Antibody Fv design against an Asgard MazG-like protein

The starting design was an antibody Fv that sat across a mostly helical surface of its target, an NTP pyrophosphohydrolase MazG-like domain-containing protein from the Asgard group. All structures and binding outcomes described here were predicted by computer, not measured.

Target sequence: MTDLETICQQIDGLIASLGGYWSKEWLIYPVMEELGEFSKELQIAEGLHPEKTTSKEKMEEEFGDLLFAVLALGRGLNVDIEQAIIKSIKKFQTRDIK

Starting design: VH: QVQLQESGPGLVKPSETLSLTCTVSGFSVSISLWHWVRQAPGKGLEWLGVINSKARAKYNTPFTSRLTISVDTSKNQFSLKLSSVTAADTAVYYCARIRHYKFAHWGQGTLVTVSS VL: EIVLTQSPDFQSVTPKEKVTITCRASQSTNKAVHWYQQKPDQSPKLLIKHTSTLESGIPSRFSGSGSGTDFTLTINSLEAEDAATYYCQQFNGPSVTFGQGTKLEIK

The predicted pose of the binder on its target:
């Protein structure tokens, strides 16, 4: 099992081969794009585009692309990703579920 | 499917402004980056610039004084204006969506001729 | 500013030959190179991304390799339909740089 920091280091390596992390004003756009792509796969799975099909494998691929983009954003902004998500989990454990 | 279609005048007089629009379908212009690339007859691809949905752009260095790229989210379009054109600006102009990790989508291209 | 220089500019080729096209970056950037194919009167088509990864639907006769400043596109058994102009490309942030192109024609 690969831990989160190892995965993030692999992301850093790939981003370096693409020219490095973008400046802060540009970093959000890959996330927005991948979210849009994933949203389209969900619509296909719900039958909103009846001429198209999807699969579990395609859904997982698009989700992986989205997750990659989010982790890359966090790395480019120097976020401590593991601590950030632990903190959010703890926060949600003390709230009513809506 | 994402589709990009260039439109605009095919003939522009020297010293005037070349103006093109790219209409995007199948995807929102607000959630990606959009590029202009040109190709003079018999020559290679020349990247012109890129824009995001907040109208922040980066331009290829030779064009920074003459080139403006803009976006119109209400029409799902982005546009190019190149001022003070000469015969050297005669080219096929492509709009494109170029993704770092995945793929590229290109318009079909439109020839713009700069002539008297 | 990074300049990508391709070699050769032009090559006349025979079907079934192995063809090699090179792309040299003016500076080592540890960046990948991407390869495009453009046939006459057509838009460019992505062939290879991240130096060596074939785009979906691209025949396995195409391959890419390289690192640092030197990158190569190889066509292991040329088909007549491979007559086209080939471009290497790198990113710099959201910005793009293309090589000048290599034209392959059939003898």
């Amino acid at each position: 099992m690969t831990d989160l920091e190892t995965i993030c280091q692999q992301i850093d390596g790939l981003i370096a081969s693409l020219g490095g992390y973008w400046s802060k004003e540009w970093l959000i756009y890959p996330v927005m794009e991948e979210l849009g792509e994933f949203s389209k796969e969900l619509q296909i799975a719900e039958g909103l585009h009846p001429e198209k099909t999807t699969s579990k494998e395609k859904m997982e691929e698009e989700f992986g692309d989205l997750l990659f983009a989010v982790l890359a954003l966090g790395r480019g902004l120097n976020v401590d990703i593991e601590q950030a998500i632990i903190k959010s989990i703890k926060k949600f454990q003390t709230r009513d579920i809506k | 499917q994402v589709q990009l279609q260039e439109s605009g005048p095919g003939l522009v007089k020297p010293s005037e402004t070349l103006s093109l629009t790219c209409t995007v379908s199948g995807f929102s212009v607000s959630i990606s980056l959009w590029h202009w690339v040109r190709q003079a007859p018999g020559k290679g691809l020349e990247w012109l610039g890129v824009i995001n949905s907040k109208a922040r752009a980066k331009y290829n260095t030779p064009f920074t004084s003459r080139l403006t790229i803009s976006v119109d989210t209400s029409k799902n379009q982005f546009s190019l204006k190149l001022s003070s054109v000469t015969a050297a600006d005669t080219a096929v102009y492509y709009c494109a969506r170029i993704r770092h990790y995945k793929f590229a989508h290109w318009g079909q291209g439109t020839l713009v001729t700069v002539s008297s | 500013e990074i300049v990508l220089t391709q070699s050769p500019d032009f090559q006349s080729v025979t079907p079934k030959e192995k063809v090699t096209i090179t792309c040299r970056a003016s500076q080592s950037t540890n960046k990948a190179v991407h390869w495009y194919q453009q046939k006459p009167d057509q838009s460019p088509k992505l062939l290879i991304k991240h130096t060596s990864t074939l785009e979906s639907g691209i025949p396995s006769r195409f391959s890419g390799s390289g690192s640092g400043t030197d990158f190569t596109l190889t066509i292991n058994s040329l088909e007549a339909e491979d007559a086209a102009t080939y471009y290497c490309q790198q990113f710099n942030g959201p910005s793009v740089t293309f090589g000048q192109g290599t034209k392959l024609e059939i003898k």

Binder residues carry the prefix HC (heavy chain) or LC (light chain), and residues without a prefix belong to the target. Numbering is sequential along each chain and follows no antibody scheme.

In the starting model, HC R97, HC R99 and HC K102 of CDR-H3 formed salt bridges with an acidic patch made of E33, E34, E37, E62 and D65. HC L33, HC N52, HC K58 and LC P94 gathered around the aromatic residues W22, W26 and Y29. CDR-H1 ran along the helix from M32 to K40, while CDR-L1 and CDR-L2 met S17, L18 and G19. Each candidate was built on the best design so far, called the incumbent, and compared with it.

The first candidate carried LC N30T and was expected to bind about as well as the starting design. In CDR-L1, the asparagine had only grazed A16 and S17, whereas threonine made a hydrogen bond to the backbone of A16. Such a bond may do little more than replace one to water. The change was not kept.

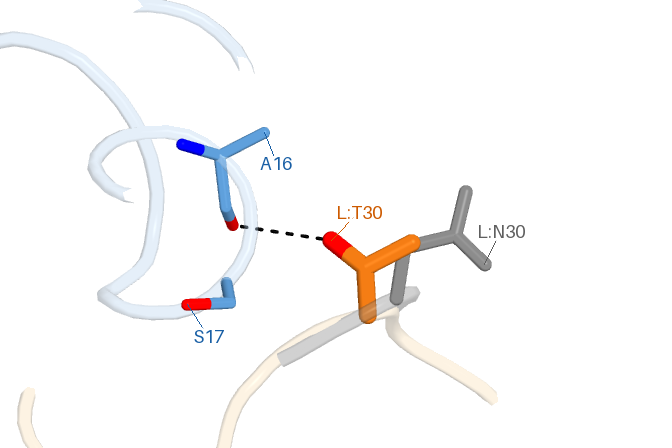
LC N30T beside A16 and S17, with the old side chain in gray, the new one in orange and target residues in blue. Only one of the repeated predictions is pictured each time, with dashes for its possible hydrogen bonds; the text counts only contacts that most of the models share.

With HC S53G and LC A32V together, the design was expected to be a stronger binder, and it became the incumbent. Serine and glycine at the CDR-H2 site both had only slight contact with Y29, but the neighbouring HC K54 gained a backbone hydrogen bond to that tyrosine, perhaps because glycine let the loop adjust. In CDR-L1, valine retained alanine's backbone-to-backbone hydrogen bond with S17, though not its packing in this model. Neither change was tried alone, so the credit belongs to the pair.

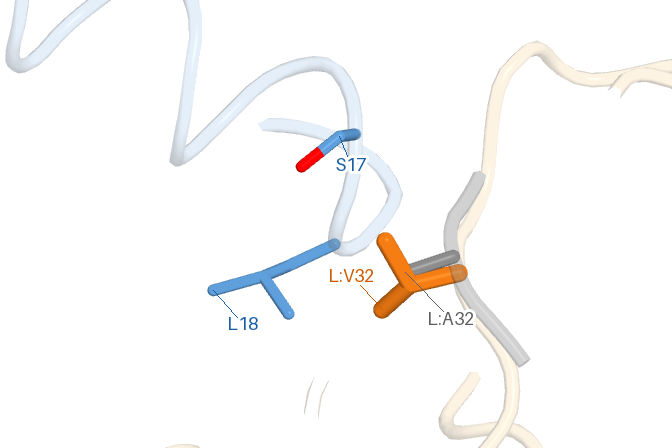
LC A32V beside target residues S17 and L18.

HC L33V, in CDR-H1, was expected to make a stronger binder and was carried forward. Leucine had rested against W22, W26 and Y29 and made a backbone hydrogen bond to E33. Valine lost that bond but still reached all three rings. The contacts alone did not explain the gain, although a shorter, more rigid side chain may fit among the rings more easily.

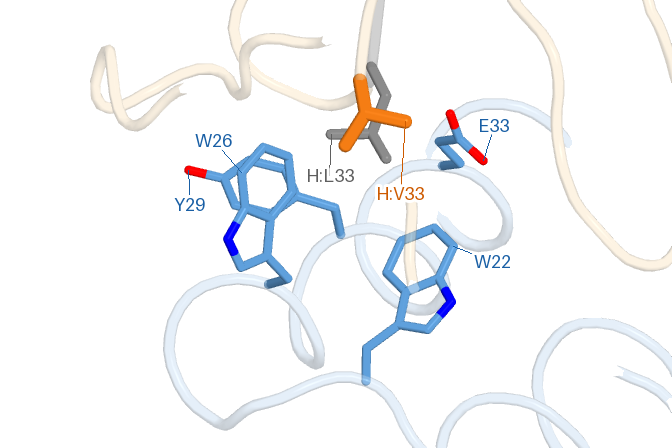
HC L33V with W22, W26, Y29 and E33 of the target.

A candidate combining HC N52L and HC H100I was expected to be a much weaker binder and was dropped. In CDR-H2, the asparagine had hydrogen bonded to the backbone of E25 and lain against W26 and Y29. In CDR-H3, the histidine had leaned on L18 and W22. The candidate could not be placed reliably on the target, so its new contacts were unknown. Both changes removed side-chain hydrogen bonding, a plausible cost that could not be assigned to either one.

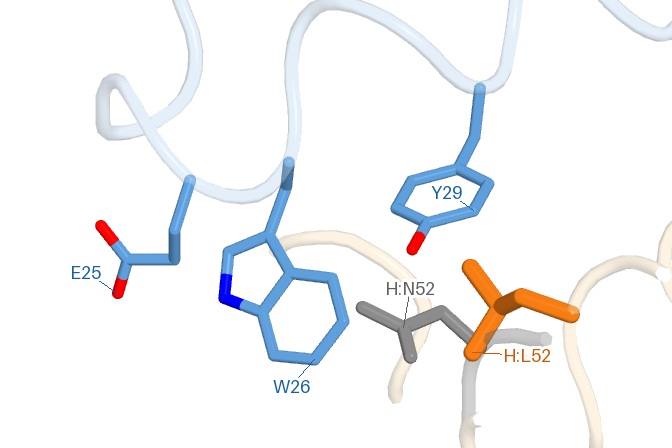
HC N52L shown with target residues E25, W26 and Y29.

The CDR-H3 change HC I98L gave a design expected to be a stronger binder, which took over as the incumbent. Isoleucine had made no lasting contact with the target, and leucine only brushed E33. The larger differences were next door: HC R97 gained packing and a salt bridge with E33, while HC R99 gave up its own bridge to E33 and settled against E37. HC H100 lost its packing with L18 and W22. The benefit was therefore probably indirect, arising from how the loop presented its arginines to the acidic patch.

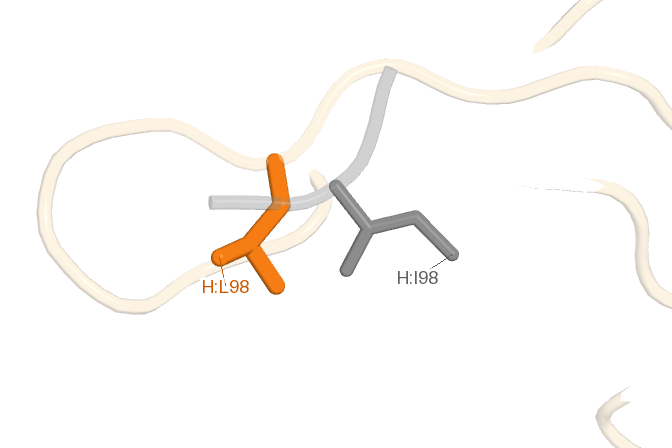
HC I98L, with no target residue near enough to be drawn.

HC R56K left expected binding essentially unchanged and was not adopted. The CDR-H2 arginine had formed a salt bridge with E25 and lain against W26, while lysine kept only a glancing contact with W26. Losing the bridge at no clear cost suggested that it contributed little, as is common for ion pairs exposed to water.

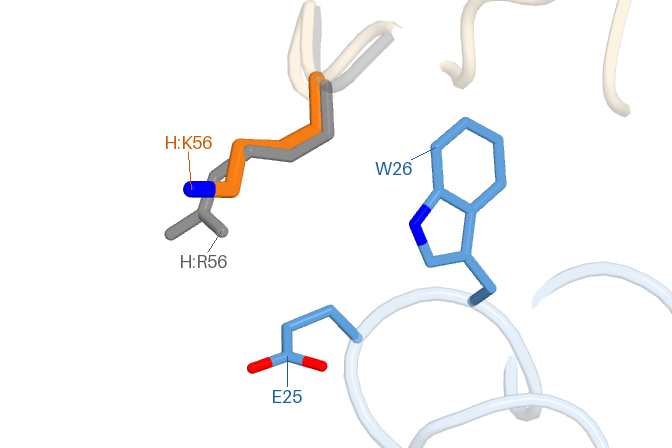
HC R56K beside E25 and W26 of the target.

Pairing HC V33Y with HC I51M was expected to give a far weaker binder, so the incumbent stayed. Tyrosine kept valine's contacts with W22, W26 and Y29, reached P30 and added a hydrogen bond to the backbone of W26. Methionine in CDR-H2, like isoleucine before it, hardly met W26. Elsewhere, HC R97 lost its packing against E33. The bulky ring may have disturbed the fit despite its added contacts, though an effect of the methionine could not be excluded.

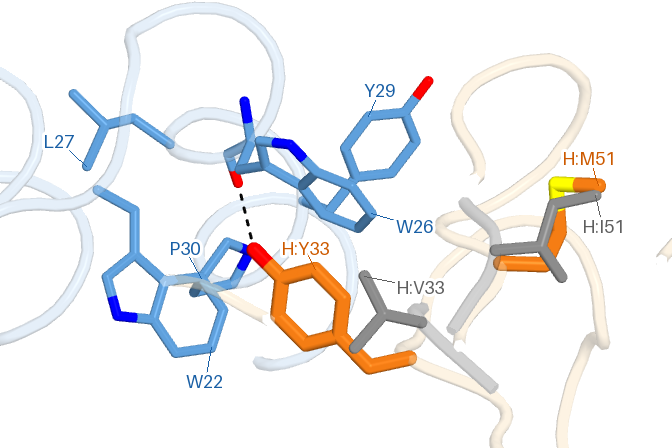
HC V33Y and HC I51M with target residues W22, W26, L27, Y29 and P30.

The candidate with HC H100T and LC N30Y was expected to be a much weaker binder and was set aside. In the incumbent, HC H100 now hydrogen bonded to E34 and D65, but the shorter threonine merely grazed L18. In CDR-L1, the asparagine's hydrogen bond to the backbone of G19 gave way to tyrosine packing on that residue. Salt bridges around CDR-H3 were reshuffled, and packing was lost between HC Y101 and L18 and between LC V32 and S17. The missing histidine bonds were a plausible cause, but the two changes were not separated.

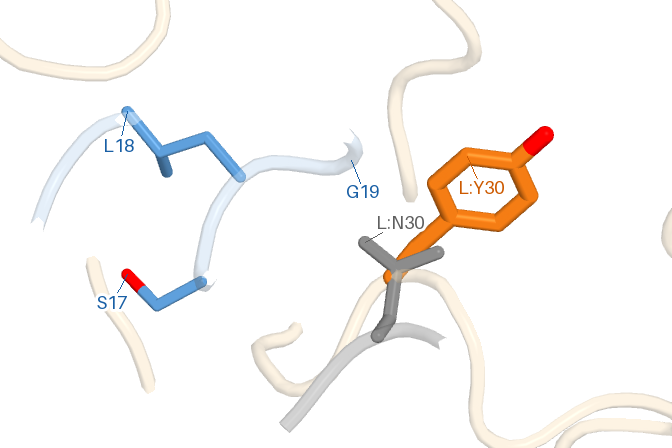
LC N30Y beside S17, L18 and G19 of the target.

On its own, HC V50L was expected to produce a far weaker binder, and valine was retained. Both side chains at this CDR-H2 position lay against W26. With leucine, however, LC P94 lost its contact with that tryptophan, and the light chain's backbone hydrogen bonds shifted around S17 and G19. One extra carbon may have been enough to crowd a site where both chains met the same ring.

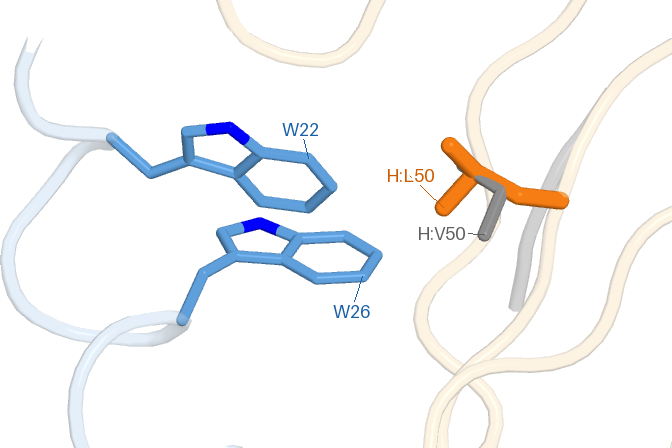
HC V50L with the target tryptophans W22 and W26.

HC G53A and HC A57P, both in CDR-H2, were together expected to make a much weaker binder and were discarded. Alanine skimmed Y29 as glycine had, while proline lost the faint contact that HC A57 had with W26. HC K58 also came away from W26, and the backbone bond to S17 passed from LC K31, which held it in the incumbent, to LC V32. Removing a glycine and adding a proline both restrict the backbone, so either could have altered the loop's shape.

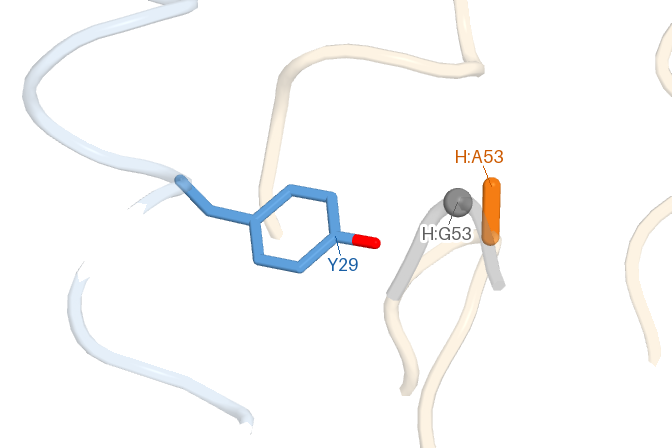
HC G53A beside target residue Y29.

With HC A57L alone, the design was expected to be a far weaker binder, and the incumbent stood. Leucine had no more contact with W26 than alanine did. New packing appeared between HC K54 and Y29, HC R56 and E25, and HC L98 and W22, but HC K58 again left W26. That loss was common to both candidates that replaced HC A57, suggesting that alanine helped keep the adjacent lysine against the ring.

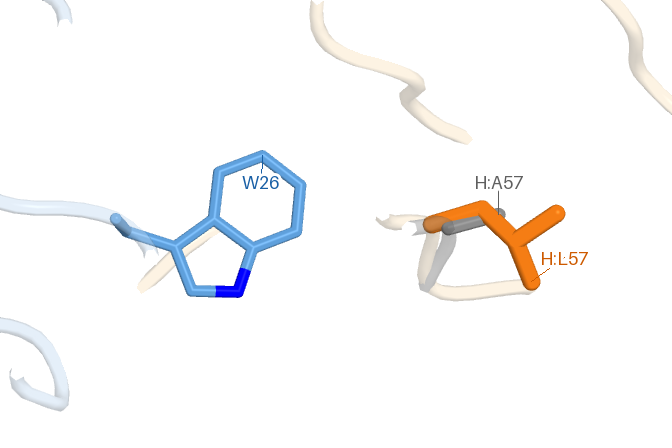
HC A57L beside target residue W26.

The HC N52F candidate was expected to be a much weaker binder and was not taken further. Phenylalanine touched W22 as well as W26 and Y29, but it could not make asparagine's hydrogen bond to the backbone of E25. CDR-H1 also loosened: HC F27 left K40, HC V33 left W26, and HC I31 lost its backbone bond with E33. Together with the earlier candidate containing HC N52L, this pointed to a need for a small polar side chain here, even among aromatic neighbours.

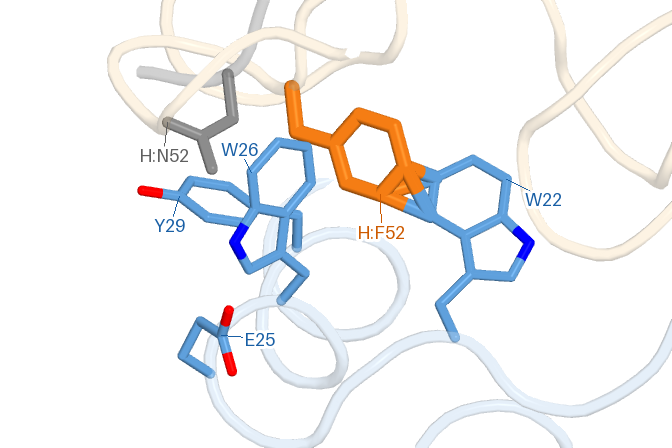
HC N52F with W22, E25, W26 and Y29 of the target.

Combining HC V33F with HC R97P was expected to yield a far weaker binder, and neither change was kept. Phenylalanine held W22 and W26 but lost valine's contact with Y29. Proline made no stable contact where arginine had bridged to E33 and E37. HC R99 and HC H100 picked up interactions with E33, but HC G26 lost its bond to K40 and HC F27 came off G36 and E37. Removing a positive charge from the acidic patch probably hurt, and the larger ring in CDR-H1 may have added to the cost.

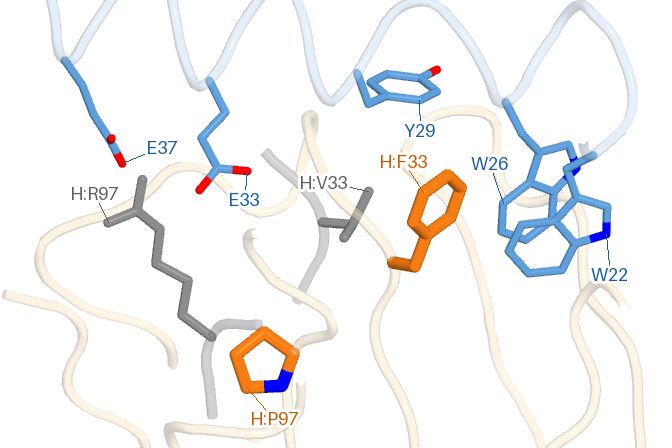
HC V33F and HC R97P with target residues W22, W26, Y29, E33 and E37.

HC Y101F was expected to bind on a par with the incumbent, which remained in place. The CDR-H3 tyrosine had rested on L18, and phenylalanine reached both I15 and L18. Against these hydrophobic side chains, the hydroxyl group appeared dispensable.

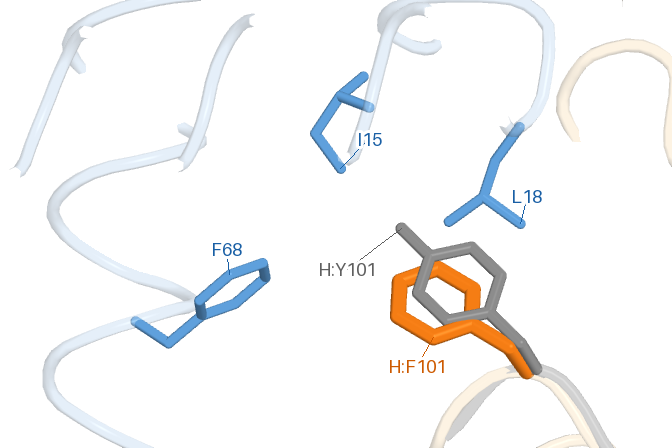
HC Y101F beside I15, L18 and F68 of the target.

When HC I31L accompanied HC Y101F, the candidate was expected to be neither a stronger nor a weaker binder to any clear degree, and it was not adopted. Leucine in CDR-H1 reproduced isoleucine's packing against M32 and its backbone-to-backbone bond with E33. Phenylalanine again added I15 to tyrosine's contact with L18. Both changes preserved approximate size and character, which likely explained why they were tolerated.

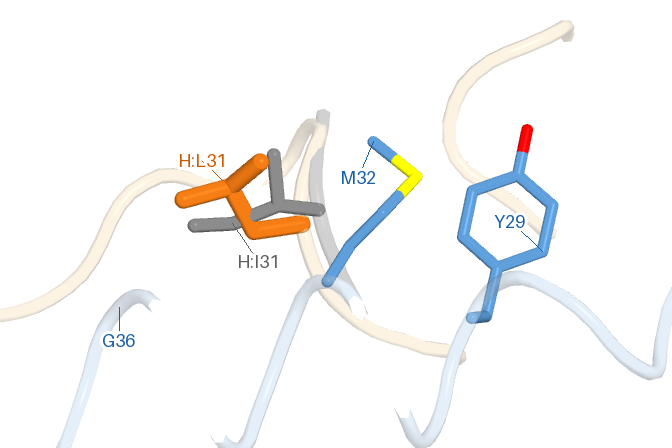
HC I31L beside target residues Y29, M32 and G36.

The best design overall carried HC L33V, HC S53G, HC I98L and LC A32V. It was expected to be a much stronger binder than the starting design, and its interface was predicted with confidence.

Final design: VH: QVQLQESGPGLVKPSETLSLTCTVSGFSVSISVWHWVRQAPGKGLEWLGVINGKARAKYNTPFTSRLTISVDTSKNQFSLKLSSVTAADTAVYYCARLRHYKFAHWGQGTLVTVSS VL: EIVLTQSPDFQSVTPKEKVTITCRASQSTNKVVHWYQQKPDQSPKLLIKHTSTLESGIPSRFSGSGSGTDFTLTINSLEAEDAATYYCQQFNGPSVTFGQGTKLEIK

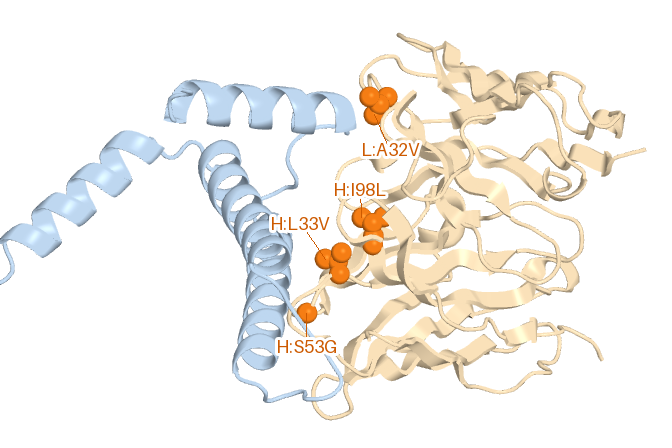
The whole final complex, with the target in pale blue, the binder in pale orange and the side chains that differ from the start as orange spheres.

Against this target, the predictions favored a close fit of compact side chains around W22, W26 and Y29: hydrophobic HC V33 and HC V50, polar HC N52 bonded to the backbone of E25, and small HC A57 beside the HC K58 contact with W26. HC G53 and LC V32 were favored as a pair. At the acidic patch, the preferred design offered positive charge from HC R97 and HC R99 and hydrogen bonds from HC H100, with HC L98 apparently helping to position them. HC F27 along the helix and light-chain contacts from S17 to W26 completed the interface. Conservative replacements were tolerated, without gain, at HC I31, HC R56, HC Y101 and LC N30.

The predictions most clearly disfavored added bulk at HC V50, HC N52 and HC A57, where single changes were each very costly. Aromatic rings in place of HC V33, prolines in place of HC A57 or HC R97, and replacements of HC H100 also fared badly, though only ever alongside another change. Overall, the predictions favored keeping the residues around W26 compact and the polar partners of the acidic patch intact over reaching for extra contacts with larger side chains.